# Side-chain swaps in a minibinder against phosphoheptose isomerase

The target is bacterial phosphoheptose isomerase.

Target sequence: MQIVIDLDGTICREMRQFSRPLAEPIPGAVETVNELYDRGDTIIIYSARTWAEYEVTVDWLRRHGVKYHQLMLGKPVGDLWIDDRSVNPRDMGWDGIRKQLIDTKQ

Starting binder: HKSKKEIELEKAYIELSKIAKKFGVKFSFKDGILTIEADKPKAPDTEIFKLILRAFKRFGDKNVKYFLRQ

Predicted starting complex, target first:
């Protein structure tokens, strides 16, 4: 599968911009992303962070051991996303995403 | 008696703490851990990012922490 995953508020906790390099991972997020990667899914991290944050974002992903194929910056900042191919980690949690995508597959 | 590594970390702390203070960011260093505190920095975010990257590079990935003020 090709899976597009947000960063701030999804893989790591939402922070004020200046402190984003210090964000903590959301429990279960990195492990679940890496399991999807290791089973052969294509992982695209798609973030509203700007080009000015590229180096600190790559460093954050490295420090936390996130496996990914592509990092895309400059995603539009939106209050609401309406999309037929989406899940919300705030509603389901990373445990729920894992059960739906990994544990119940097959 | 301080090791070569301990001397280098203390020098890095002194250097980076001066920069942090100019930016309205507080660094503290204890037991090999650099702690970063900030509420309203007085510098562009890009300069704060460079400072934080240098902190991780100089002190190590596991030895830099952010302290959220209560």
């Amino acid at each position: 599968m090709q899976i597009v995953i947000d960063l701030d508020g999804t893989i790591c906790r939402e922070m004020r911009q200046f402190s984003r390099p210090l964000a903590e991972p959301i429990p279960g997020a990195v492990e679940t992303v890496n399991e999807l990667y290791d089973r052969g899914d294509t992982i695209i991290i798609y973030s509203a962070r700007t080009w000015a944050e590229y180096e600190v974002t790559v460093d954050w992903l490295r420090r936390h051991g996130v496996k990914y194929h592509q990092l895309m910056l400059g995603k539009p900042v939106g209050d609401l996303w309406i999309d037929d191919r989406s899940v919300n980690p705030r509603d389901m949690g990373w445990d729920g995403i894992r059960k739906q995508l990994i544990d119940t597959k097959q | 008696h301080k090791s070569k590594k301990e001397i280098e970390l203390e020098k890095a702390y002194i250097e980076l703490s001066k920069i942090a203070k100019k930016f309205g960011v507080k660094f503290s260093f204890k037991d090999g851990i650099l702690t970063i505190e900030a509420d309203k920095p007085k510098a562009p975010d890009t300069e704060i990012f460079k400072l934080i990257l240098r902190a991780f590079k100089r002190f190590g990935d596991k030895n830099v922490k952010y302290f959220l003020r209560q």

Every structure and binding outcome here is predicted by computation, and none has been measured.

## The binder's second helix and nearby loops

With the starting binder as the template, the first variant is F49L+D61N. Binder Phe49, on the second helix, lies against target Gln17, Phe18, Pro21, Glu53 and Val56, while the binder's loop residue Asp61 forms a salt bridge with target Arg62 and touches Arg63. The variant scores far below the template. It has no reliable bound model, and although leucine probably covers less of that broad patch, either swap could be responsible.

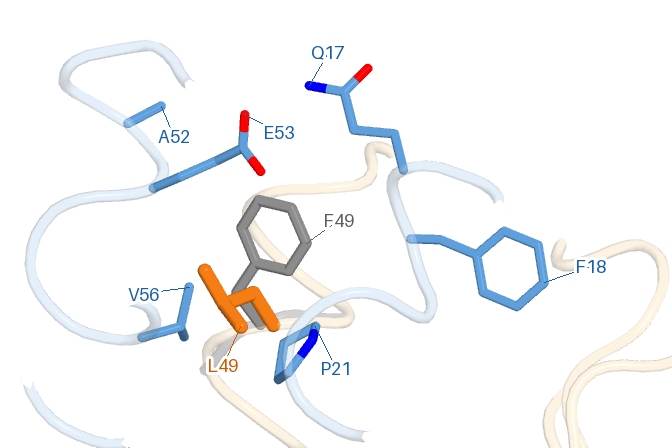
F49L overlaid on the template's pose near target Phe18, Pro21 and Val56, with the old side chain gray, the new one orange and target residues blue. Dashes in these pictures mark polar contacts in a single prediction; the text follows the consensus of the predictions, so the two can differ.

F56I changes a residue farther along the helix that touches target Leu22 and Arg63. The modelled interface improves, and this becomes the template. Ile56 keeps both neighbors and adds target Pro21, suggesting that a compact, branched side chain fits here. Elsewhere, binder Asp45 gains a hydrogen bond to target Gln17, and binder Thr46 and Phe49 reach target Ala52, while binder Ala38 and Asp39 draw away from target Phe18 and Arg16.

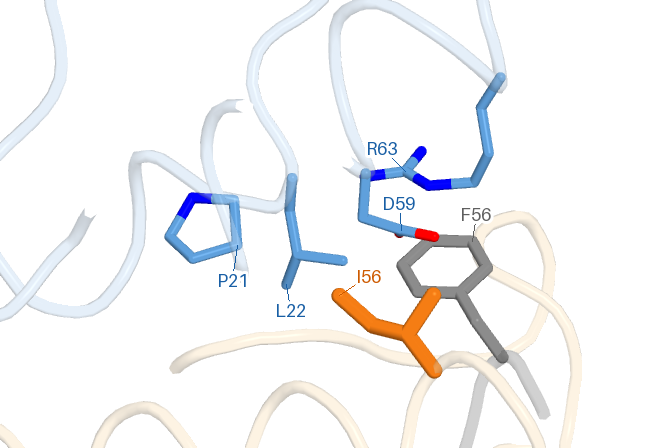
F56I beside target Pro21, Leu22, Asp59 and Arg63.

P41T+D45Y replaces two binder residues resting on target Phe18: a loop proline and the aspartate bonded to target Gln17. The result is a poorer predicted binder. Thr41 makes no consistent contact, and Tyr45 touches Gln17 and Phe18 without the hydrogen bond. Either loss could contribute.

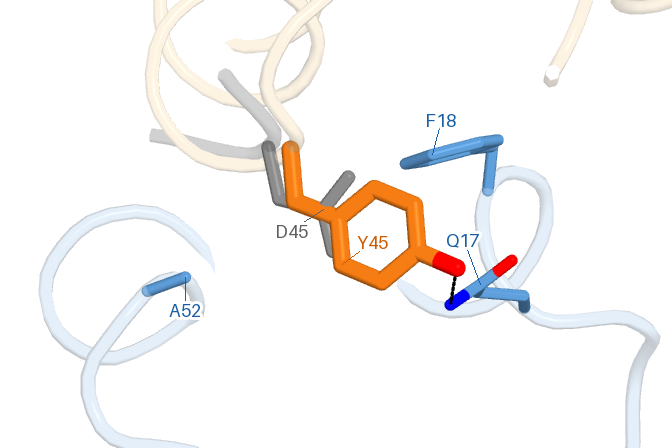
D45Y, from P41T+D45Y, near target Gln17, Phe18 and Ala52.

L68D puts a carboxylate in a binder loop where leucine leans on target Arg16. The modelled interface deteriorates sharply, leaving no dependable placement for the binder. An acid beside arginine looks attractive, but here it apparently does not make up for the leucine.

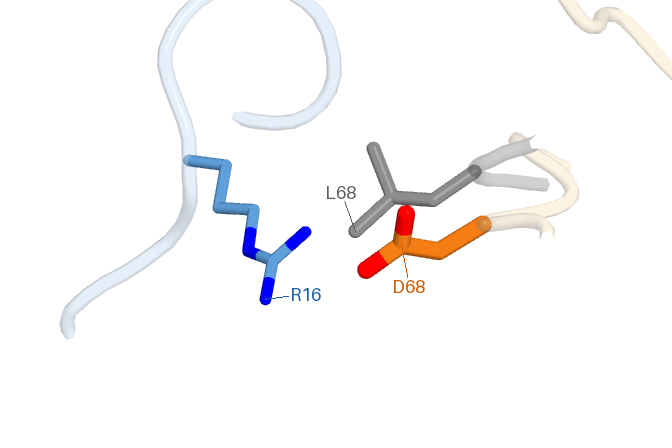
L68D overlaid on the template's pose beside target Arg16.

In I48K, the residue replaced is a helix isoleucine that sits against target Phe18. This variant scores far below the template and cannot be docked with confidence. Burying a charge against the ring is probably costly, as is giving up isoleucine's nonpolar packing.

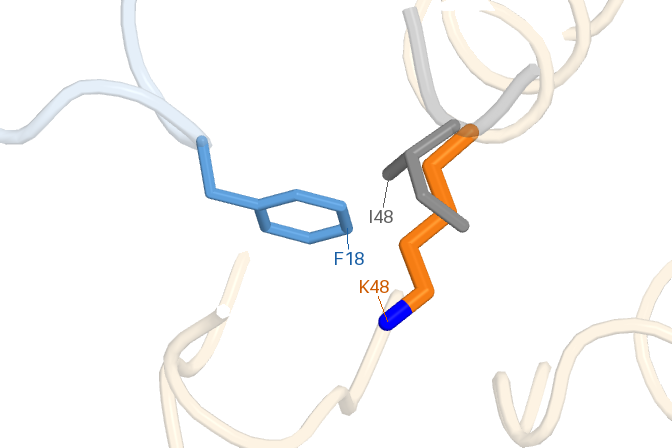
I48K next to target Phe18.

A38Y enlarges a binder loop residue that only grazes target Phe18. It scores about level with the template and is not carried forward. Tyr38 packs against Phe18 and hydrogen-bonds to the side chain and backbone of target Ser19, but binder Leu68 loses target Arg16. The gains and the loss may cancel.

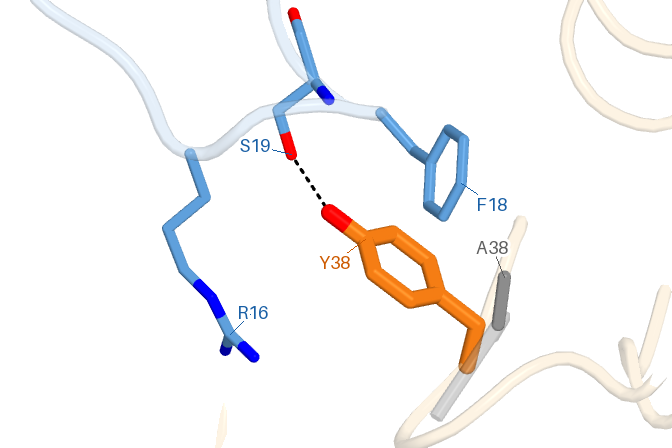
A38Y among target Arg16, Phe18 and Ser19.

D45L+L53Y alters two helix positions: Asp45, which meets target Gln17 and Phe18, and Leu53, which lies against Glu55 and Asp59 on a target helix. It is a far poorer predicted binder, with no trustworthy pose. Leucine cannot make aspartate's hydrogen bond and tyrosine may crowd the target helix, but the two effects cannot be separated.

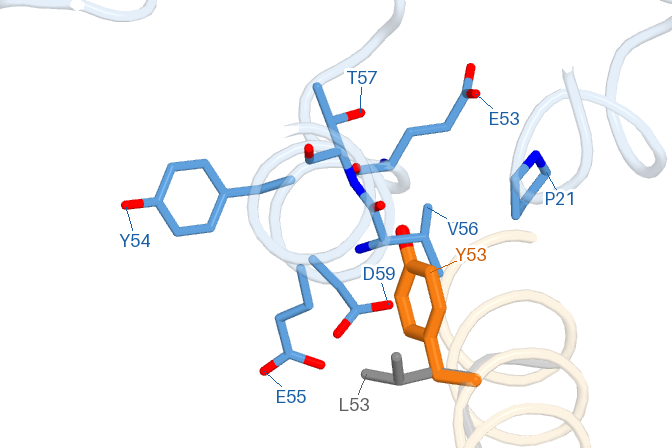
L53Y overlaid on the template's pose near target Glu55, Val56 and Asp59.

D45Y alone replaces the binder's hydrogen-bond partner for target Gln17 while leaving binder Pro41 in place. It scores far below the template, and no convincing complex emerges. This swap is therefore harmful by itself, probably because the site suits a small polar group. The contacts do not explain why pairing it with P41T softens the drop.

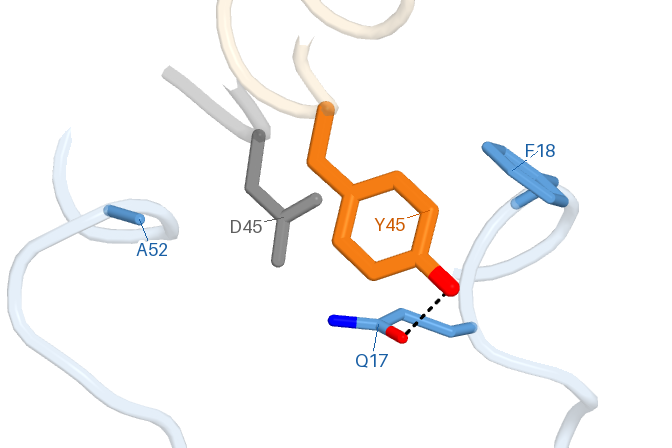
D45Y alone, with target Gln17, Phe18 and Ala52.

## The rim at target Arg16 and Ala52

T46E+L68D introduces two acids, replacing a helix threonine that touches target Ala52 and the loop leucine on target Arg16. The modelled interface improves greatly, and both swaps join F56I in the template. Glu46 still touches Ala52, Asp68 both packs against Arg16 and forms a salt bridge with it, and binder Ala38 returns to target Phe18.

Since L68D alone does so badly, its effect appears to depend on position 46. Glu46 may favor a pose that allows the salt bridge, though its contacts do not show how. Without a variant carrying only T46E, the credit stays with the pair.

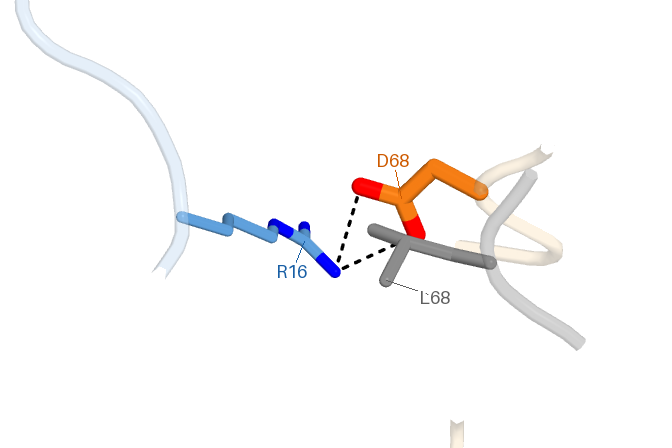
L68D, from T46E+L68D, beside target Arg16.

A38I puts a branched side chain where the binder's alanine now touches target Phe18. The variant is a much poorer predicted binder and has no well-defined pose. Size alone is an unlikely cause, since the earlier template tolerates tyrosine here. Branching next to the backbone may strain the loop, or the present template may leave less room.

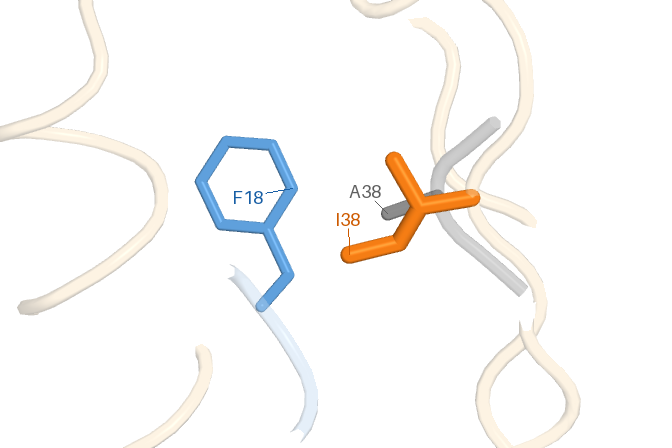
A38I overlaid on the template's pose at target Phe18.

## The central patch and the target helix

F49Q+D68N puts amides in place of binder Phe49, which spans the target from Phe18 to Val56, and binder Asp68, the partner of target Arg16. It scores far below the template. Gln49 keeps much of the packing and hydrogen-bonds to target Glu53 and the Gln17 backbone, while Asn68 has no stable contact. The new bonds apparently cannot repay the combined loss of the ring and the salt bridge.

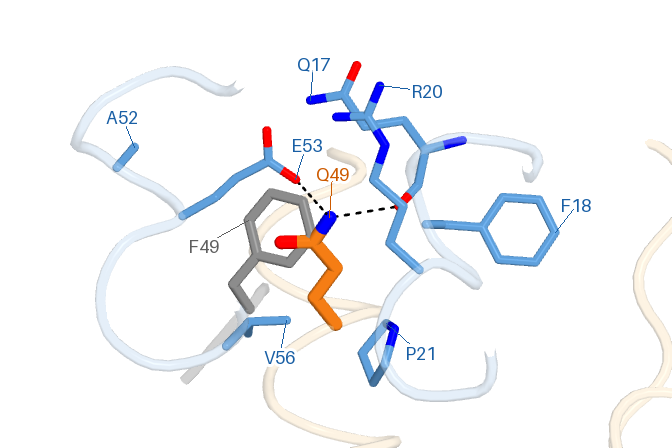
F49Q amid target Gln17, Phe18, Pro21, Glu53 and Val56.

L53A trims the binder leucine lying across target Glu55, Val56 and Asp59. The modelled interface deteriorates. Alanine only brushes Glu55 and Val56, so leucine's reach probably matters. Even acidic residues offer carbon atoms for a nonpolar neighbor to cover.

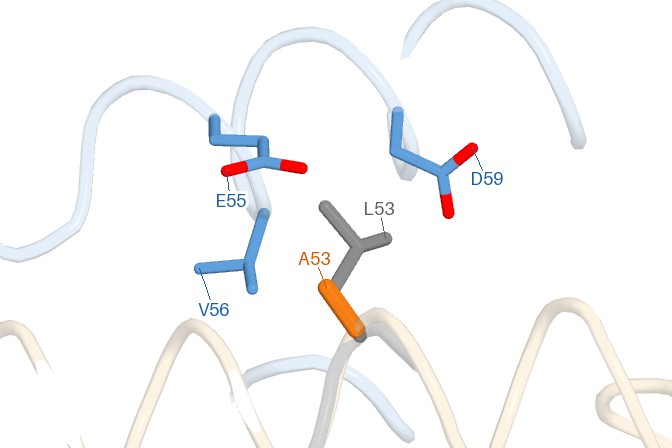
L53A facing target Glu55, Val56 and Asp59.

D61A removes a binder loop charge that, in this template, forms a salt bridge with target Arg63. Predicted binding is essentially unchanged, and the template keeps Asp61. Ala61 still touches Arg63, suggesting that the charge pair adds little, as is common where water competes for both partners.

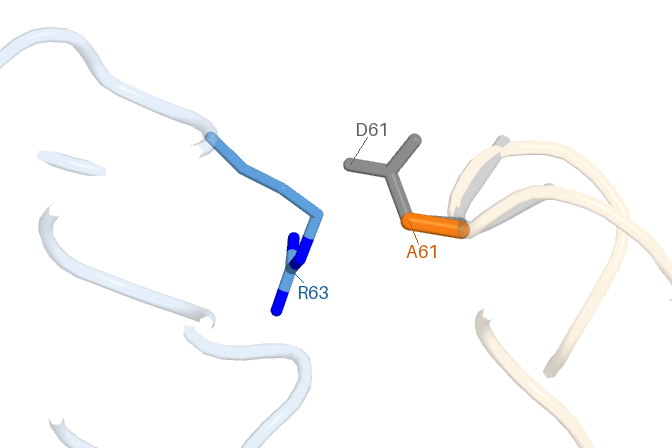
D61A beside target Arg63.

F49I changes only the binder ring that contacts target Gln17, Phe18, Pro21, Ala52, Glu53 and Val56. This is a far poorer predicted binder. Ile49 reaches just Phe18 and Pro21, and binder Asp45, Glu46 and Leu53 lose contacts too, despite new backbone hydrogen bonds from the binder to target Arg16. The ring probably seats the whole helix by bridging two stretches of the target.

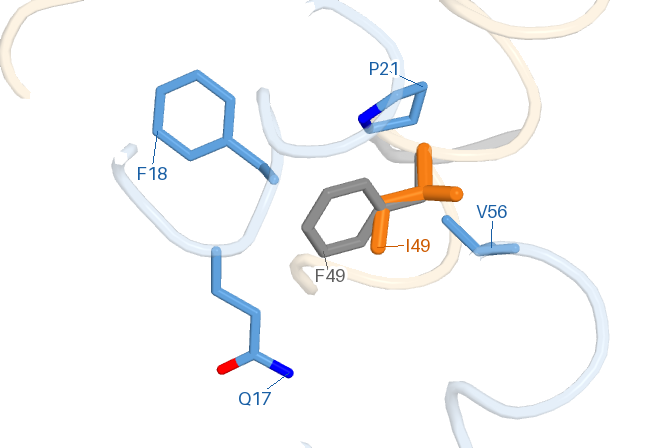
F49I near target Gln17, Phe18, Pro21 and Val56, with the template overlaid on the variant's pose.

D45S+F49M shortens the binder residue bonded to target Gln17 and exchanges that same bridging ring for a flexible chain. The modelled interface deteriorates badly. Ser45 keeps the hydrogen bond and Met49 keeps most of the ring's neighbors, but binder Asp68 loses target Arg16. Methionine may fill the space less well than a flat ring, although the serine could share the blame.

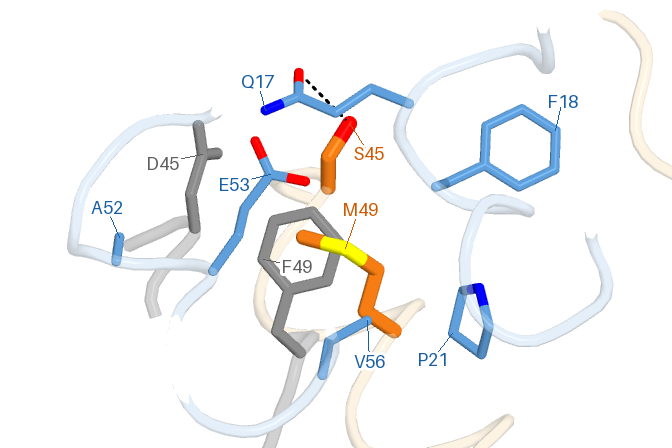
D45S+F49M with target Gln17, Phe18, Pro21, Glu53 and Val56.

## Around target Phe18 and Ser19

I48G removes a binder helix side chain that presses on target Phe18. The variant scores far below the template. Gly48 hardly reaches the ring, and binder Val25 and Pro44 contact it in place of Ala38 and Asp45. The hydrogen bond to target Gln17 also disappears. Together with I48K, this suggests a need for nonpolar bulk, and glycine may loosen the helix as well.

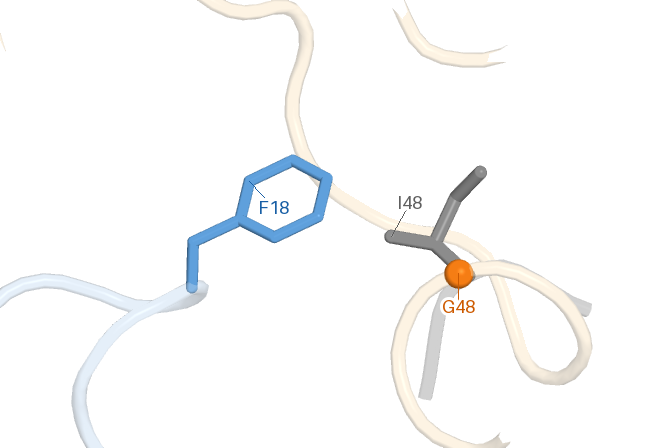
I48G next to target Phe18.

Y66I replaces a tyrosine on the binder's third strand that touches target Phe18 and Ser19. It is a better predicted binder and becomes the template. Ile66 keeps those contacts, adds target Leu22 and hydrogen-bonds to Ser19 through its own backbone. Binder Asp68 trades its salt bridge for hydrogen bonds to the backbone of target Gln17 and Phe18. Isoleucine suits strands, and its smaller size may let this one settle closer.

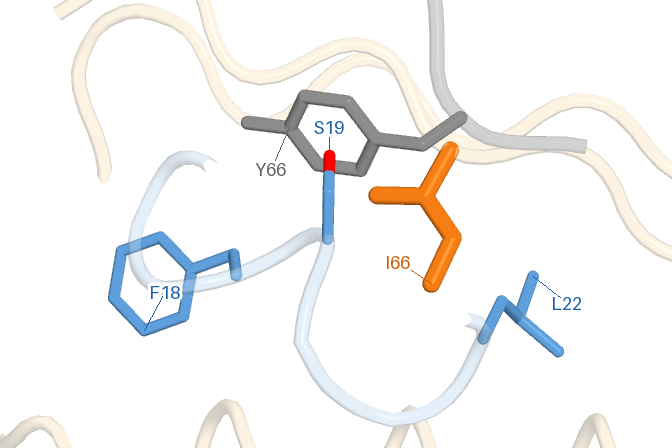
Y66I against target Phe18, Ser19 and Leu22.

F49K+D68L places a charge where binder Phe49 covers the target's Phe18, Pro21 and Val56 patch, and restores leucine where binder Asp68 bonds to the target backbone. It scores far below the template, with no credible bound arrangement. A buried lysine and the lost hydrogen bonds are both plausible causes.

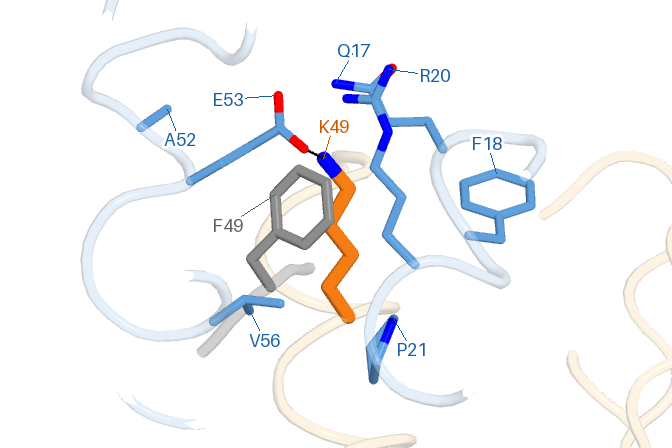
F49K among target Gln17, Phe18, Pro21, Glu53 and Val56.

## The whole interface

The best design carries T46E+F56I+Y66I+L68D and is a far better predicted binder than the start.

Its sequence: HKSKKEIELEKAYIELSKIAKKFGVKFSFKDGILTIEADKPKAPDEEIFKLILRAIKRFGDKNVKIFDRQ

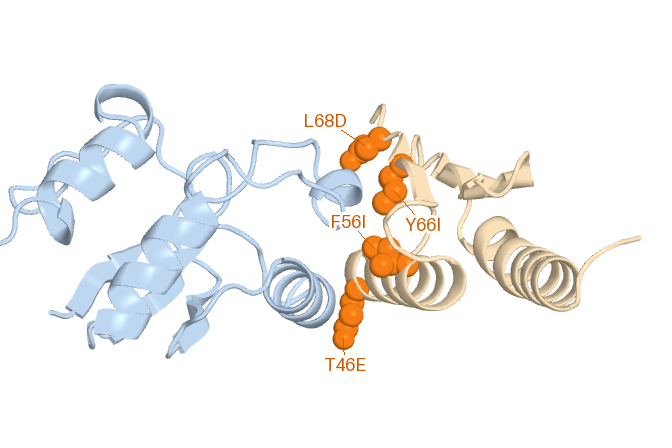
The final complex, with the target pale blue, the binder pale orange and the side chains that differ from the start as orange spheres.

The predictions favor a binder that covers target Phe18, Pro21, Leu22 and Val56 with well-fitted nonpolar side chains. That means phenylalanine at binder position 49, since every variant without it scores far lower, supported by the bulk of Ile48 and the reach of Leu53. At binder positions 56 and 66, near target Leu22, isoleucine does better than the starting aromatics.

Around that core, the models favor a small hydrogen-bonding residue, binder Asp45, facing target Gln17. They also favor binder Glu46 and Asp68 as a pair, with Asp68 meeting target Arg16 or the adjacent backbone. The salt bridge from binder Asp61 appears dispensable, and tyrosine at binder position 38 brings no net gain.

The binder swaps to avoid, on these predictions, are those that remove the ring at 49, put lysine or glycine at 48, cut 53 back to alanine, put tyrosine at 45 or isoleucine at 38, or introduce Asp68 without Glu46.